# A nanobody against a bacterial GIY-YIG domain-containing protein

We begin with a nanobody that sits across the strands of a bacterial GIY-YIG domain-containing protein and reaches the helices on either side. The structures and binding effects you will hear about are model predictions, and experiments might tell a different story.

Here is the target: MAEEKTWWLYIVETESGKLYTGITTDVDRRFHEHFDKNNSRGAKFFRSDPAKAVVYTEPCVDRADASKREYVVKKMSRLKKTQMIAGT

And here is the starting nanobody: QVQLVESGGGLVQAGGTLKLSCAASGSISSLLDMAWYRQAPGKQRELVASINRNGRAGYADSVKGRFTISKDNAENTLYLRMNSLKPEDTAVYYCKAMRASRGGLSTYWGQGTQVTVSS

Modelled complex:
Amino acid sequence: MAEEKTWWLYIVETESGKLYTGITTDVDRRFHEHFDKNNSRGAKFFRSDPAKAVVYTEPCVDRADASKREYVVKKMSRLKKTQMIAGT
Amino acid sequence: QVQLVESGGGLVQAGGTLKLSCAASGSISSLLDMAWYRQAPGKQRELVASINRNGRAGYADSVKGRFTISKDNAENTLYLRMNSLKPEDTAVYYCKAMRASRGGLSTYWGQGTQVTVSS
Repeated sequence: MAEEKTWWLYIVETESGKLYTGITTDVDRRFHEHFDKNNSRGAKFFRSDPAKAVVYTEPCVDRADASKREYVVKKMSRLKKTQMIAGT
Repeated sequence: QVQLVESGGGLVQAGGTLKLSCAASGSISSLLDMAWYRQAPGKQRELVASINRNGRAGYADSVKGRFTISKDNAENTLYLRMNSLKPEDTAVYYCKAMRASRGGLSTYWGQGTQVTVSS
């Protein structure tokens, strides 16, 4: 909890190829919460479509910045997200 | 496996400049982002700056405007240019890389390089 200065936007690819966007202060911890089917902290999204890998990370200056980015990225089409992940 | 080797630390007077380097080698084609962290005696390790594969950078408030993170993709080397150094910047600076892998995220740390800022 002492590390509230840095927030991350991240994208997880599922086993079926879907893309999940989230924000967190610790991408590794959050991914493992999603990955572990027995962990109630993981998003329900992954219960029927398991998390496979983190495919994108982006640093944000604070929680407000991360929330704005999350809103923008969640509204992107799949094509736009895929282009952002690939860097084109 | 990813190997990270830091260099460029040292002793500098307040107001001075240092440039840290972190050379990455090994299985580096799937790196997502790289970052600099620091740890002063008796404190927790804290994020200083990070940069993702698209070049988007983030900074801790305490270093904004003074430090610049950059990456040379051709040399797979991460840099931290530190200007206007203060005694409060004294710490061991660590390079971190995150690599995507099936079923997880692999995190790699360098050995650290000491930065000491005298008044």

Numbering runs sequentially along each chain, without an antibody scheme. In CDR1, the binder's L32 rests on target V54 and V55, and its D33 on target W8. Framework L47 meets target T6.

In CDR2, binder S50 lies against target W8 and P59. Binder N52 hydrogen-bonds to target Y56 and the T57 backbone, binder N54 to the backbone of target M84, and binder R56 forms a salt bridge with target E58. In CDR3, binder R102 and G103 meet target K52, while L105 nestles against target V27, D28 and V54.

Each trial changes the binder and is compared with the current lead, which for now is this starting design.

## Trial 1: R53Y

We try R53Y in CDR2, and predicted affinity decreases. The arginine only grazes target I85, yet with tyrosine the binder cannot be placed reliably. A rigid ring may fit beside this helix less easily than a flexible, charged chain, though so light a contact explains little. We keep R53.

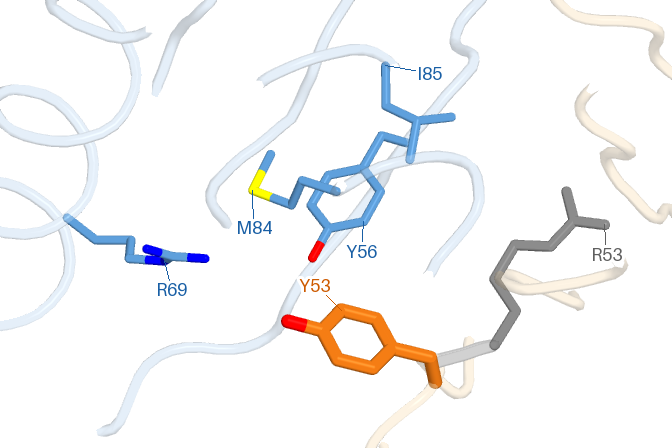
R53Y near target Y56, R69, M84 and I85, with the old side chain gray, the new one orange and target residues blue. Each close-up shows one of several predicted models, with close polar atoms joined by dashes; the text follows the consensus of the predictions, so the two can differ.

## Trial 2: N52G+S101E

The pair N52G+S101E is predicted to be deleterious, and the binding pose becomes uncertain. Glycine removes the CDR2 amide that hydrogen-bonds to target Y56 and the T57 backbone and leans on P59. In CDR3, glutamate replaces a serine that just brushes target K52 and A53. The lost hydrogen bonds are the natural suspect, but we cannot separate the two changes. Neither is kept.

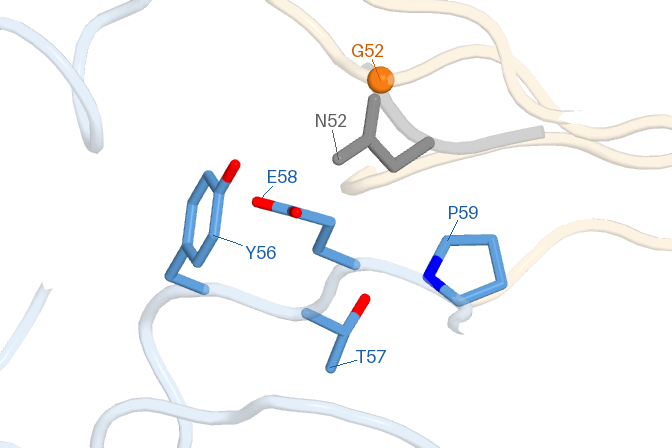
N52G beside target Y56, T57, E58 and P59.

## Trial 3: G103F

With G103F in CDR3, predicted affinity falls. The glycine makes a backbone-to-backbone hydrogen bond with target K52, and the phenylalanine variant has no dependable pose. Glycine can take conformations and enter spaces that other residues cannot, and that may be what this close approach requires. G103 stays.

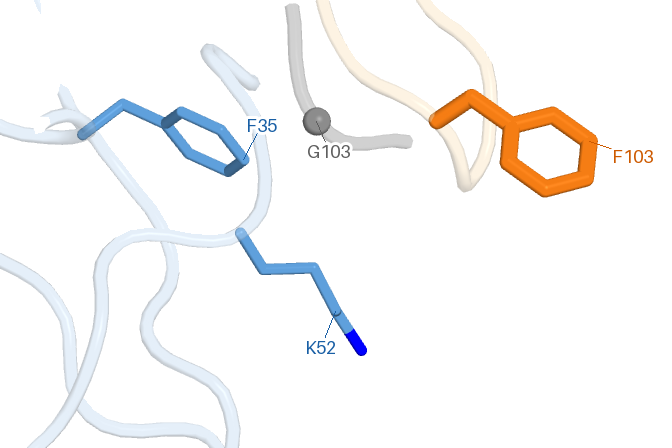
G103F, laid onto the earlier design's pose, with target F35 and K52.

## Trial 4: R56Y+G58S

Together, R56Y+G58S in CDR2 are predicted to be neutral. The binder's new tyrosine still lies against target E58, giving up the salt bridge but also the arginine's uncomfortable proximity to target R69. The serine presses on target P59, which glycine hardly reached. Gains and losses may cancel, so the salt bridge looks dispensable, at least in this combination. The current lead stands.

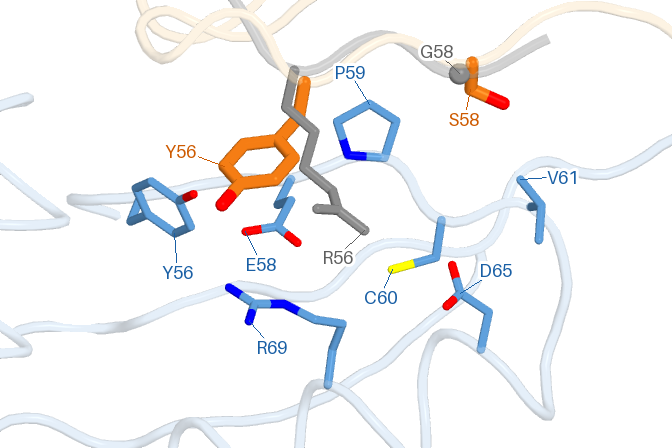
R56Y+G58S among target Y56, E58, P59, V61 and R69.

## Trial 5: R102E

R102E reverses a charge in CDR3, and predicted affinity hardly moves. The arginine pairs with target E15, but it also lies against the positively charged target K52. You might expect glutamate to pair with that lysine, yet it finds no lasting partner, and binder L32 loses its contact with target V54. Relief from repulsion perhaps offsets the lost contacts. We leave this change behind.

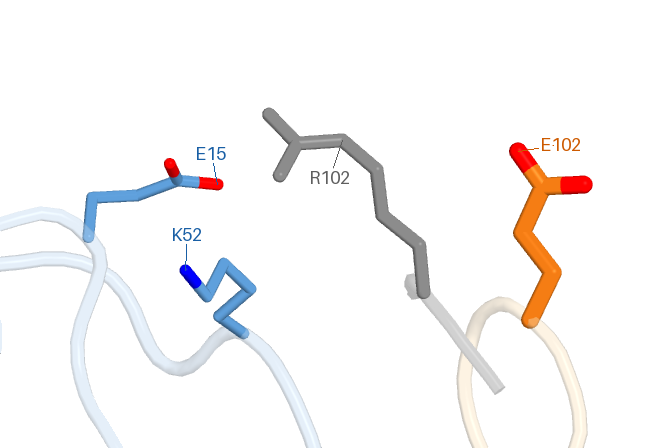
R102E with target E15 and K52.

## Trial 6: R102I

At the same position we try R102I, and predicted affinity increases. Isoleucine gives up the salt bridge to target E15 but stays against target K52. Remember that a lysine has a long hydrocarbon stem, a reasonable surface for a nonpolar neighbor. The likely advantage is that isoleucine removes the repulsion while keeping the contact, where glutamate managed only the first. R102I joins the current lead.

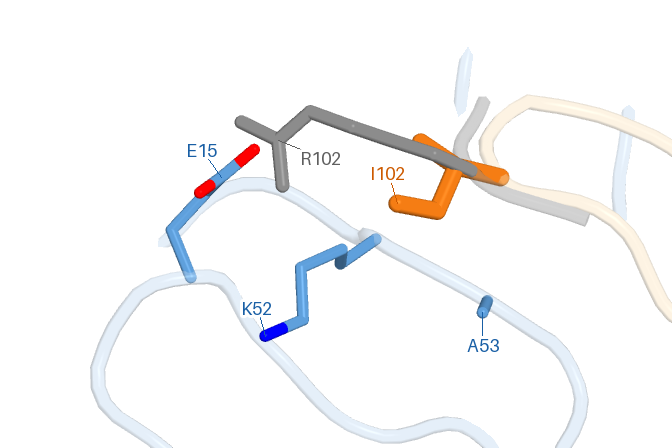
R102I beside target E15, K52 and A53.

## Trial 7: A57T

A57T in CDR2 makes no real difference to predicted affinity. Alanine and threonine both only skim target P59. Nearby, binder N52 settles against P59 and binder N54 gains a hydrogen bond to target Y56, without a net benefit. The position seems peripheral, and we keep alanine.

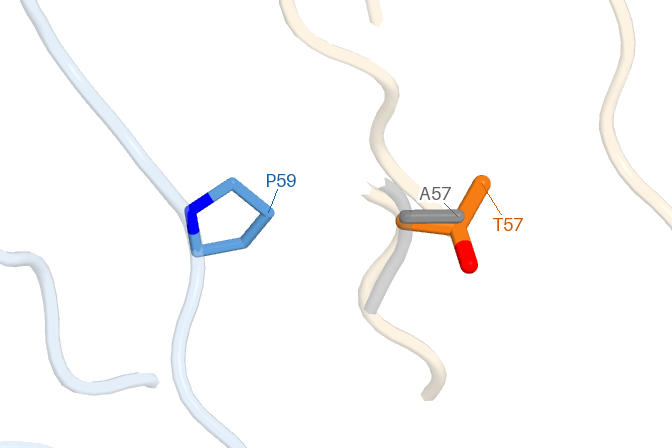
A57T next to target P59.

## Trial 8: S50M

The CDR2 change S50M is predicted to be neutral. In the current lead, the serine only lightly meets target W8 and P59, whereas methionine sits firmly against both. A flexible, nonpolar chain ought to suit those rings, and the contacts don't tell us why nothing is gained. S50 remains.

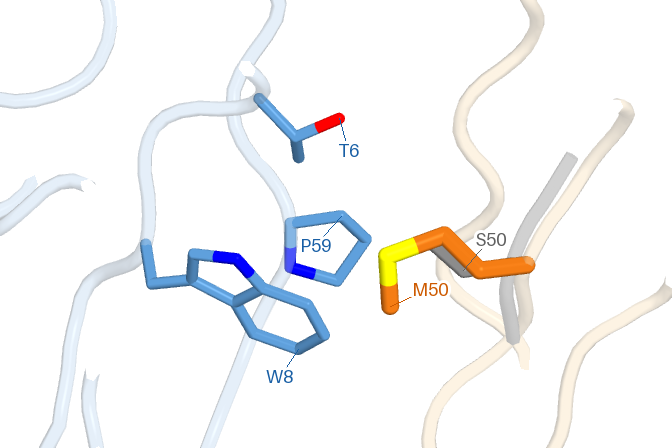
S50M with target T6, W8 and P59.

## Trial 9: G103I

When we make G103I in CDR3, predicted affinity decreases sharply. Where glycine bonds to the backbone of target K52, isoleucine leaves us without a trustworthy pose. Branching close to the main chain makes isoleucine especially restrictive. Together with the phenylalanine result, this suggests that the loop has little room or freedom for bulk here. We keep glycine.

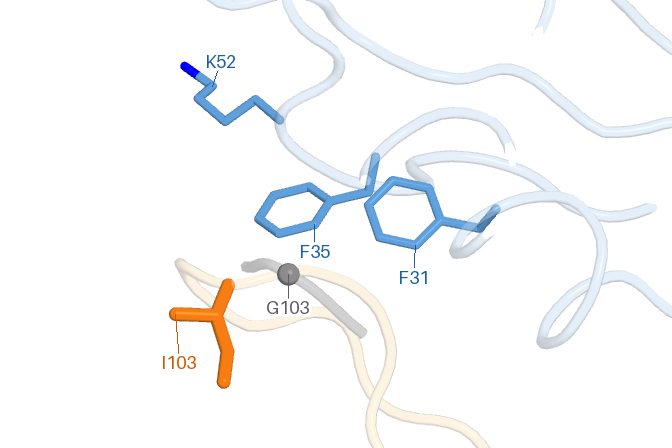
G103I near target F31, F35 and K52.

## Trial 10: N54L+L105A

Combining N54L+L105A lowers predicted affinity, and no clear binding arrangement emerges. In CDR2, leucine cannot supply the asparagine's hydrogen bond to the backbone of target M84. In CDR3, alanine removes most of the side chain that fits against target V27, D28 and V54. Either loss, or both, could be responsible, and neither change goes forward.

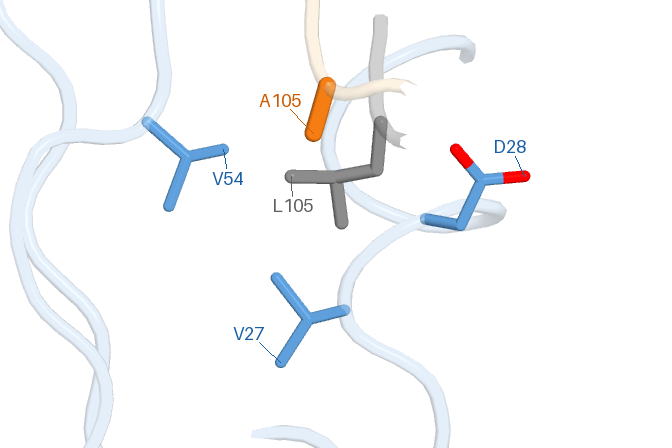
L105A with target V27, D28 and V54.

## Trial 11: G58Y

G58Y in CDR2 leaves predicted affinity about where it was. The glycine scarcely reaches target P59, while tyrosine covers P59 and extends to target V61. There appears to be room for a ring, but once again, more contact does not bring a predicted gain. The current lead is unchanged.

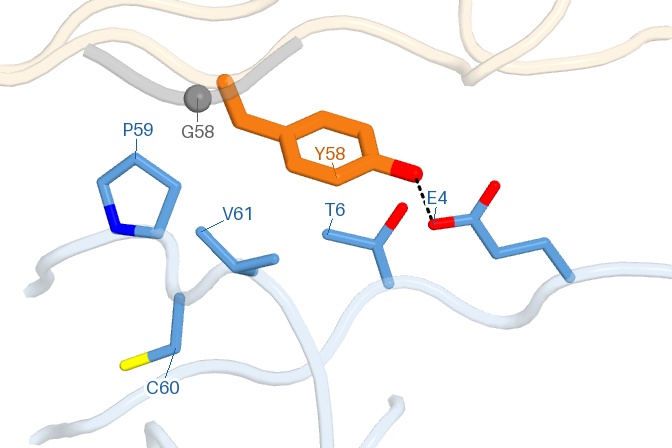
G58Y beside target P59, C60 and V61, with E4 and T6.

## Trial 12: D33E+R56H

D33E+R56H is predicted to be strongly deleterious, with no reliable pose. Glutamate lengthens the CDR1 side chain resting on target W8, which may crowd it. In CDR2, the shorter, mostly uncharged histidine is a poor stand-in for the arginine paired with target E58. Since tyrosine was tolerated there alongside G58S, losing the salt bridge may not be the whole story. We cannot apportion the effect, and we keep neither change.

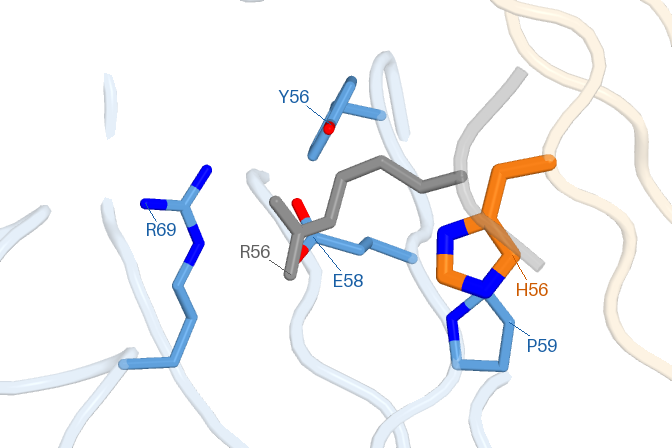
R56H near target Y56, E58, P59 and R69.

## Trial 13: R56D

R56D on its own brings a large decrease in predicted affinity. The binder's salt-bridge partner for target E58 becomes an acid, and the pose is left unresolved. Aspartate might have suited nearby target R69, but repulsion from E58 plausibly dominates, and the short chain covers less surface than arginine or tyrosine. R56 stays.

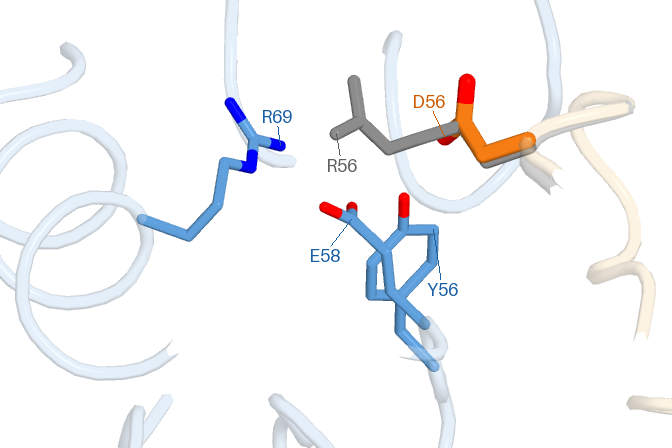
R56D, laid onto the earlier design's pose, with target Y56, E58 and R69.

## Trial 14: M98R

Now M98R in CDR3: predicted affinity increases greatly. The methionine has no consistent contact with the target, while arginine just reaches target W8, V27 and T57. Binder L32 also gains contact with target T57, and binder N52 with target P59. These modest additions don't fully explain so large an effect, though a positive charge may be welcome near the acidic target D28. M98R is carried forward.

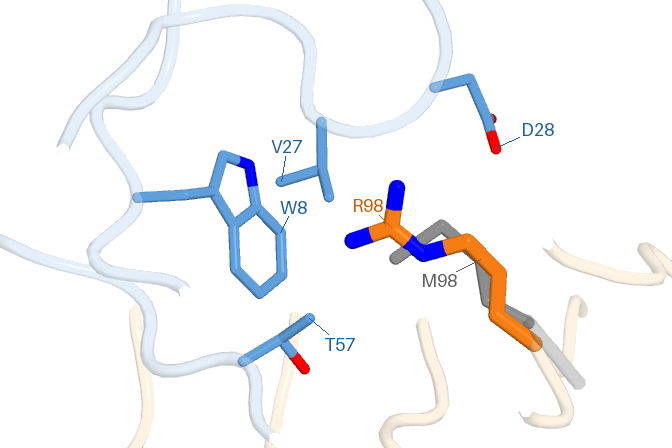
M98R with target W8, V27, D28 and T57.

## Trial 15: G58A+G104R

G58A+G104R is predicted to be beneficial. In CDR2, alanine's methyl group rests on target P59, which glycine only brushed. In CDR3, the arginine merely grazes target F31, as its predecessor did. Around them, binder L32 gains contact with target Y56, binder R98 with target V27, and binder L105 with target F31.

The interface seems to settle more snugly, but neither change can claim the credit alone, especially as serine and tyrosine also reached P59 in neutral trials. Both enter the current lead.

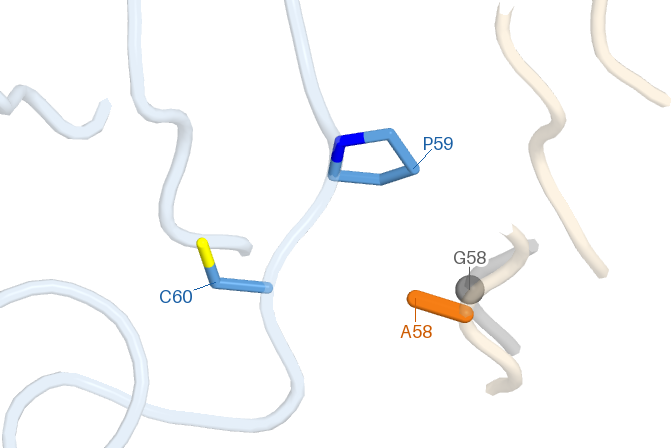
G58A beside target P59 and C60.

## Trial 16: S101L

For S101L in CDR3, the prediction is neutral. Leucine, like serine, only skims target K52 and A53, and binder L105 loses its contact with target F31. The larger side chain apparently finds nothing to fill, so we keep serine.

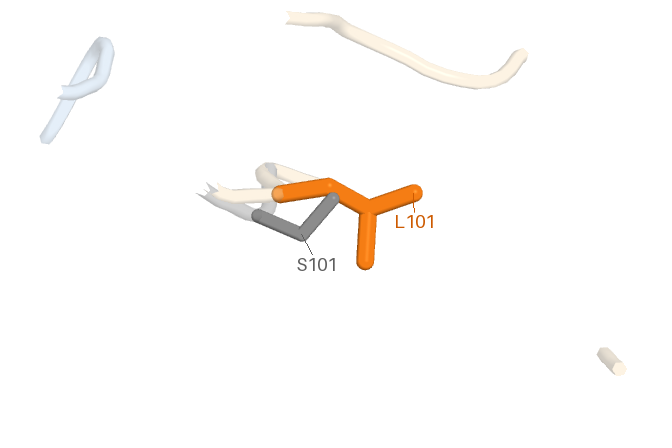
S101L, with no target residue close enough to be drawn.

## Trial 17: R98F

With R98F in CDR3, predicted affinity drops steeply. In the current lead, the arginine lies against target V27 and forms a salt bridge with target D28. Phenylalanine gives up both and meets target W8 instead. Binder D33 gains contact with target T57 and binder S50 with target P59, but binder L32 comes away from target V55, Y56 and T57.

Methionine and phenylalanine both fare much worse than arginine here, which suggests that the site calls for reach and positive charge more than nonpolar bulk. R98 stays.

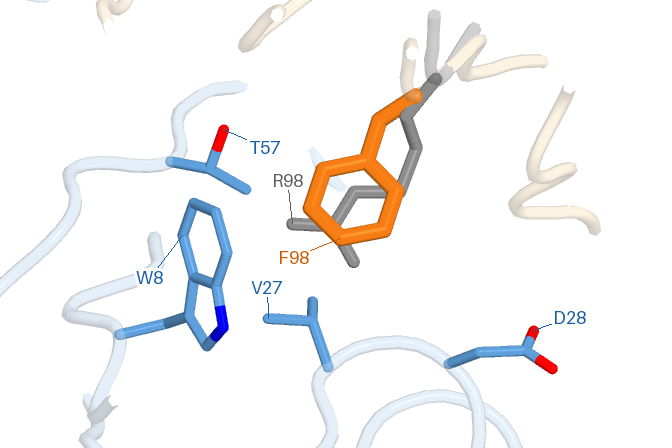
R98F among target W8, V27, D28 and T57.

## The final design and what this target wants

The best design carries G58A+M98R+R102I+G104R. Its predicted affinity is far higher than that of the start, and its interface is modelled with confidence.

Its sequence is: QVQLVESGGGLVQAGGTLKLSCAASGSISSLLDMAWYRQAPGKQRELVASINRNGRAAYADSVKGRFTISKDNAENTLYLRMNSLKPEDTAVYYCKARRASIGRLSTYWGQGTQVTVSS

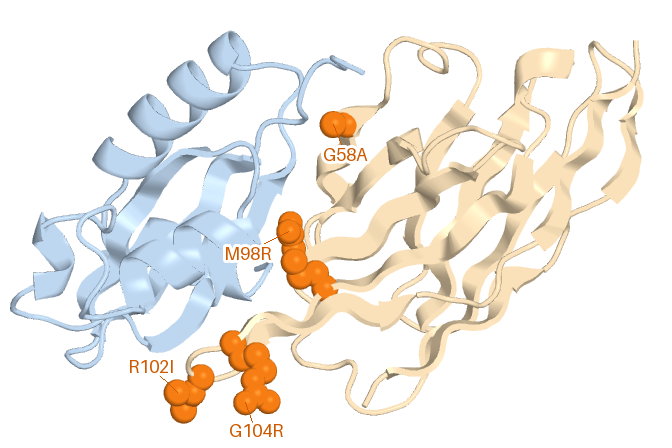
The whole final complex, with the target pale blue, the binder pale orange and the side chains that differ from the start as orange spheres.

So what do the predictions favor? In CDR3, they most clearly favor arginine at binder position 98, paired with target D28. They favor a nonpolar side chain at 102 against target K52, and glycine at 103 for the backbone hydrogen bond. Binder L105 covers target V27, F31 and V54, while binder L32 lies along the target strand from V54 to T57, although neither leucine is tested alone.

In CDR2, the predictions support keeping R53, which ends up hydrogen-bonded to the backbone of target I85, and R56 opposite target E58. They also support the hydrogen-bonding N52 and N54, and D33 in CDR1, though that evidence comes from paired changes. A58 and R104 are favored as a pair.

What they disfavor is bulk at binder position 103, an acid at 56, and the aromatic rings tried at 53 and 98. Larger side chains at 50, 57 and 101, or tyrosine at 58, bring no predicted gain. Match the target's charges and preserve the close backbone contacts before you reach for more surface.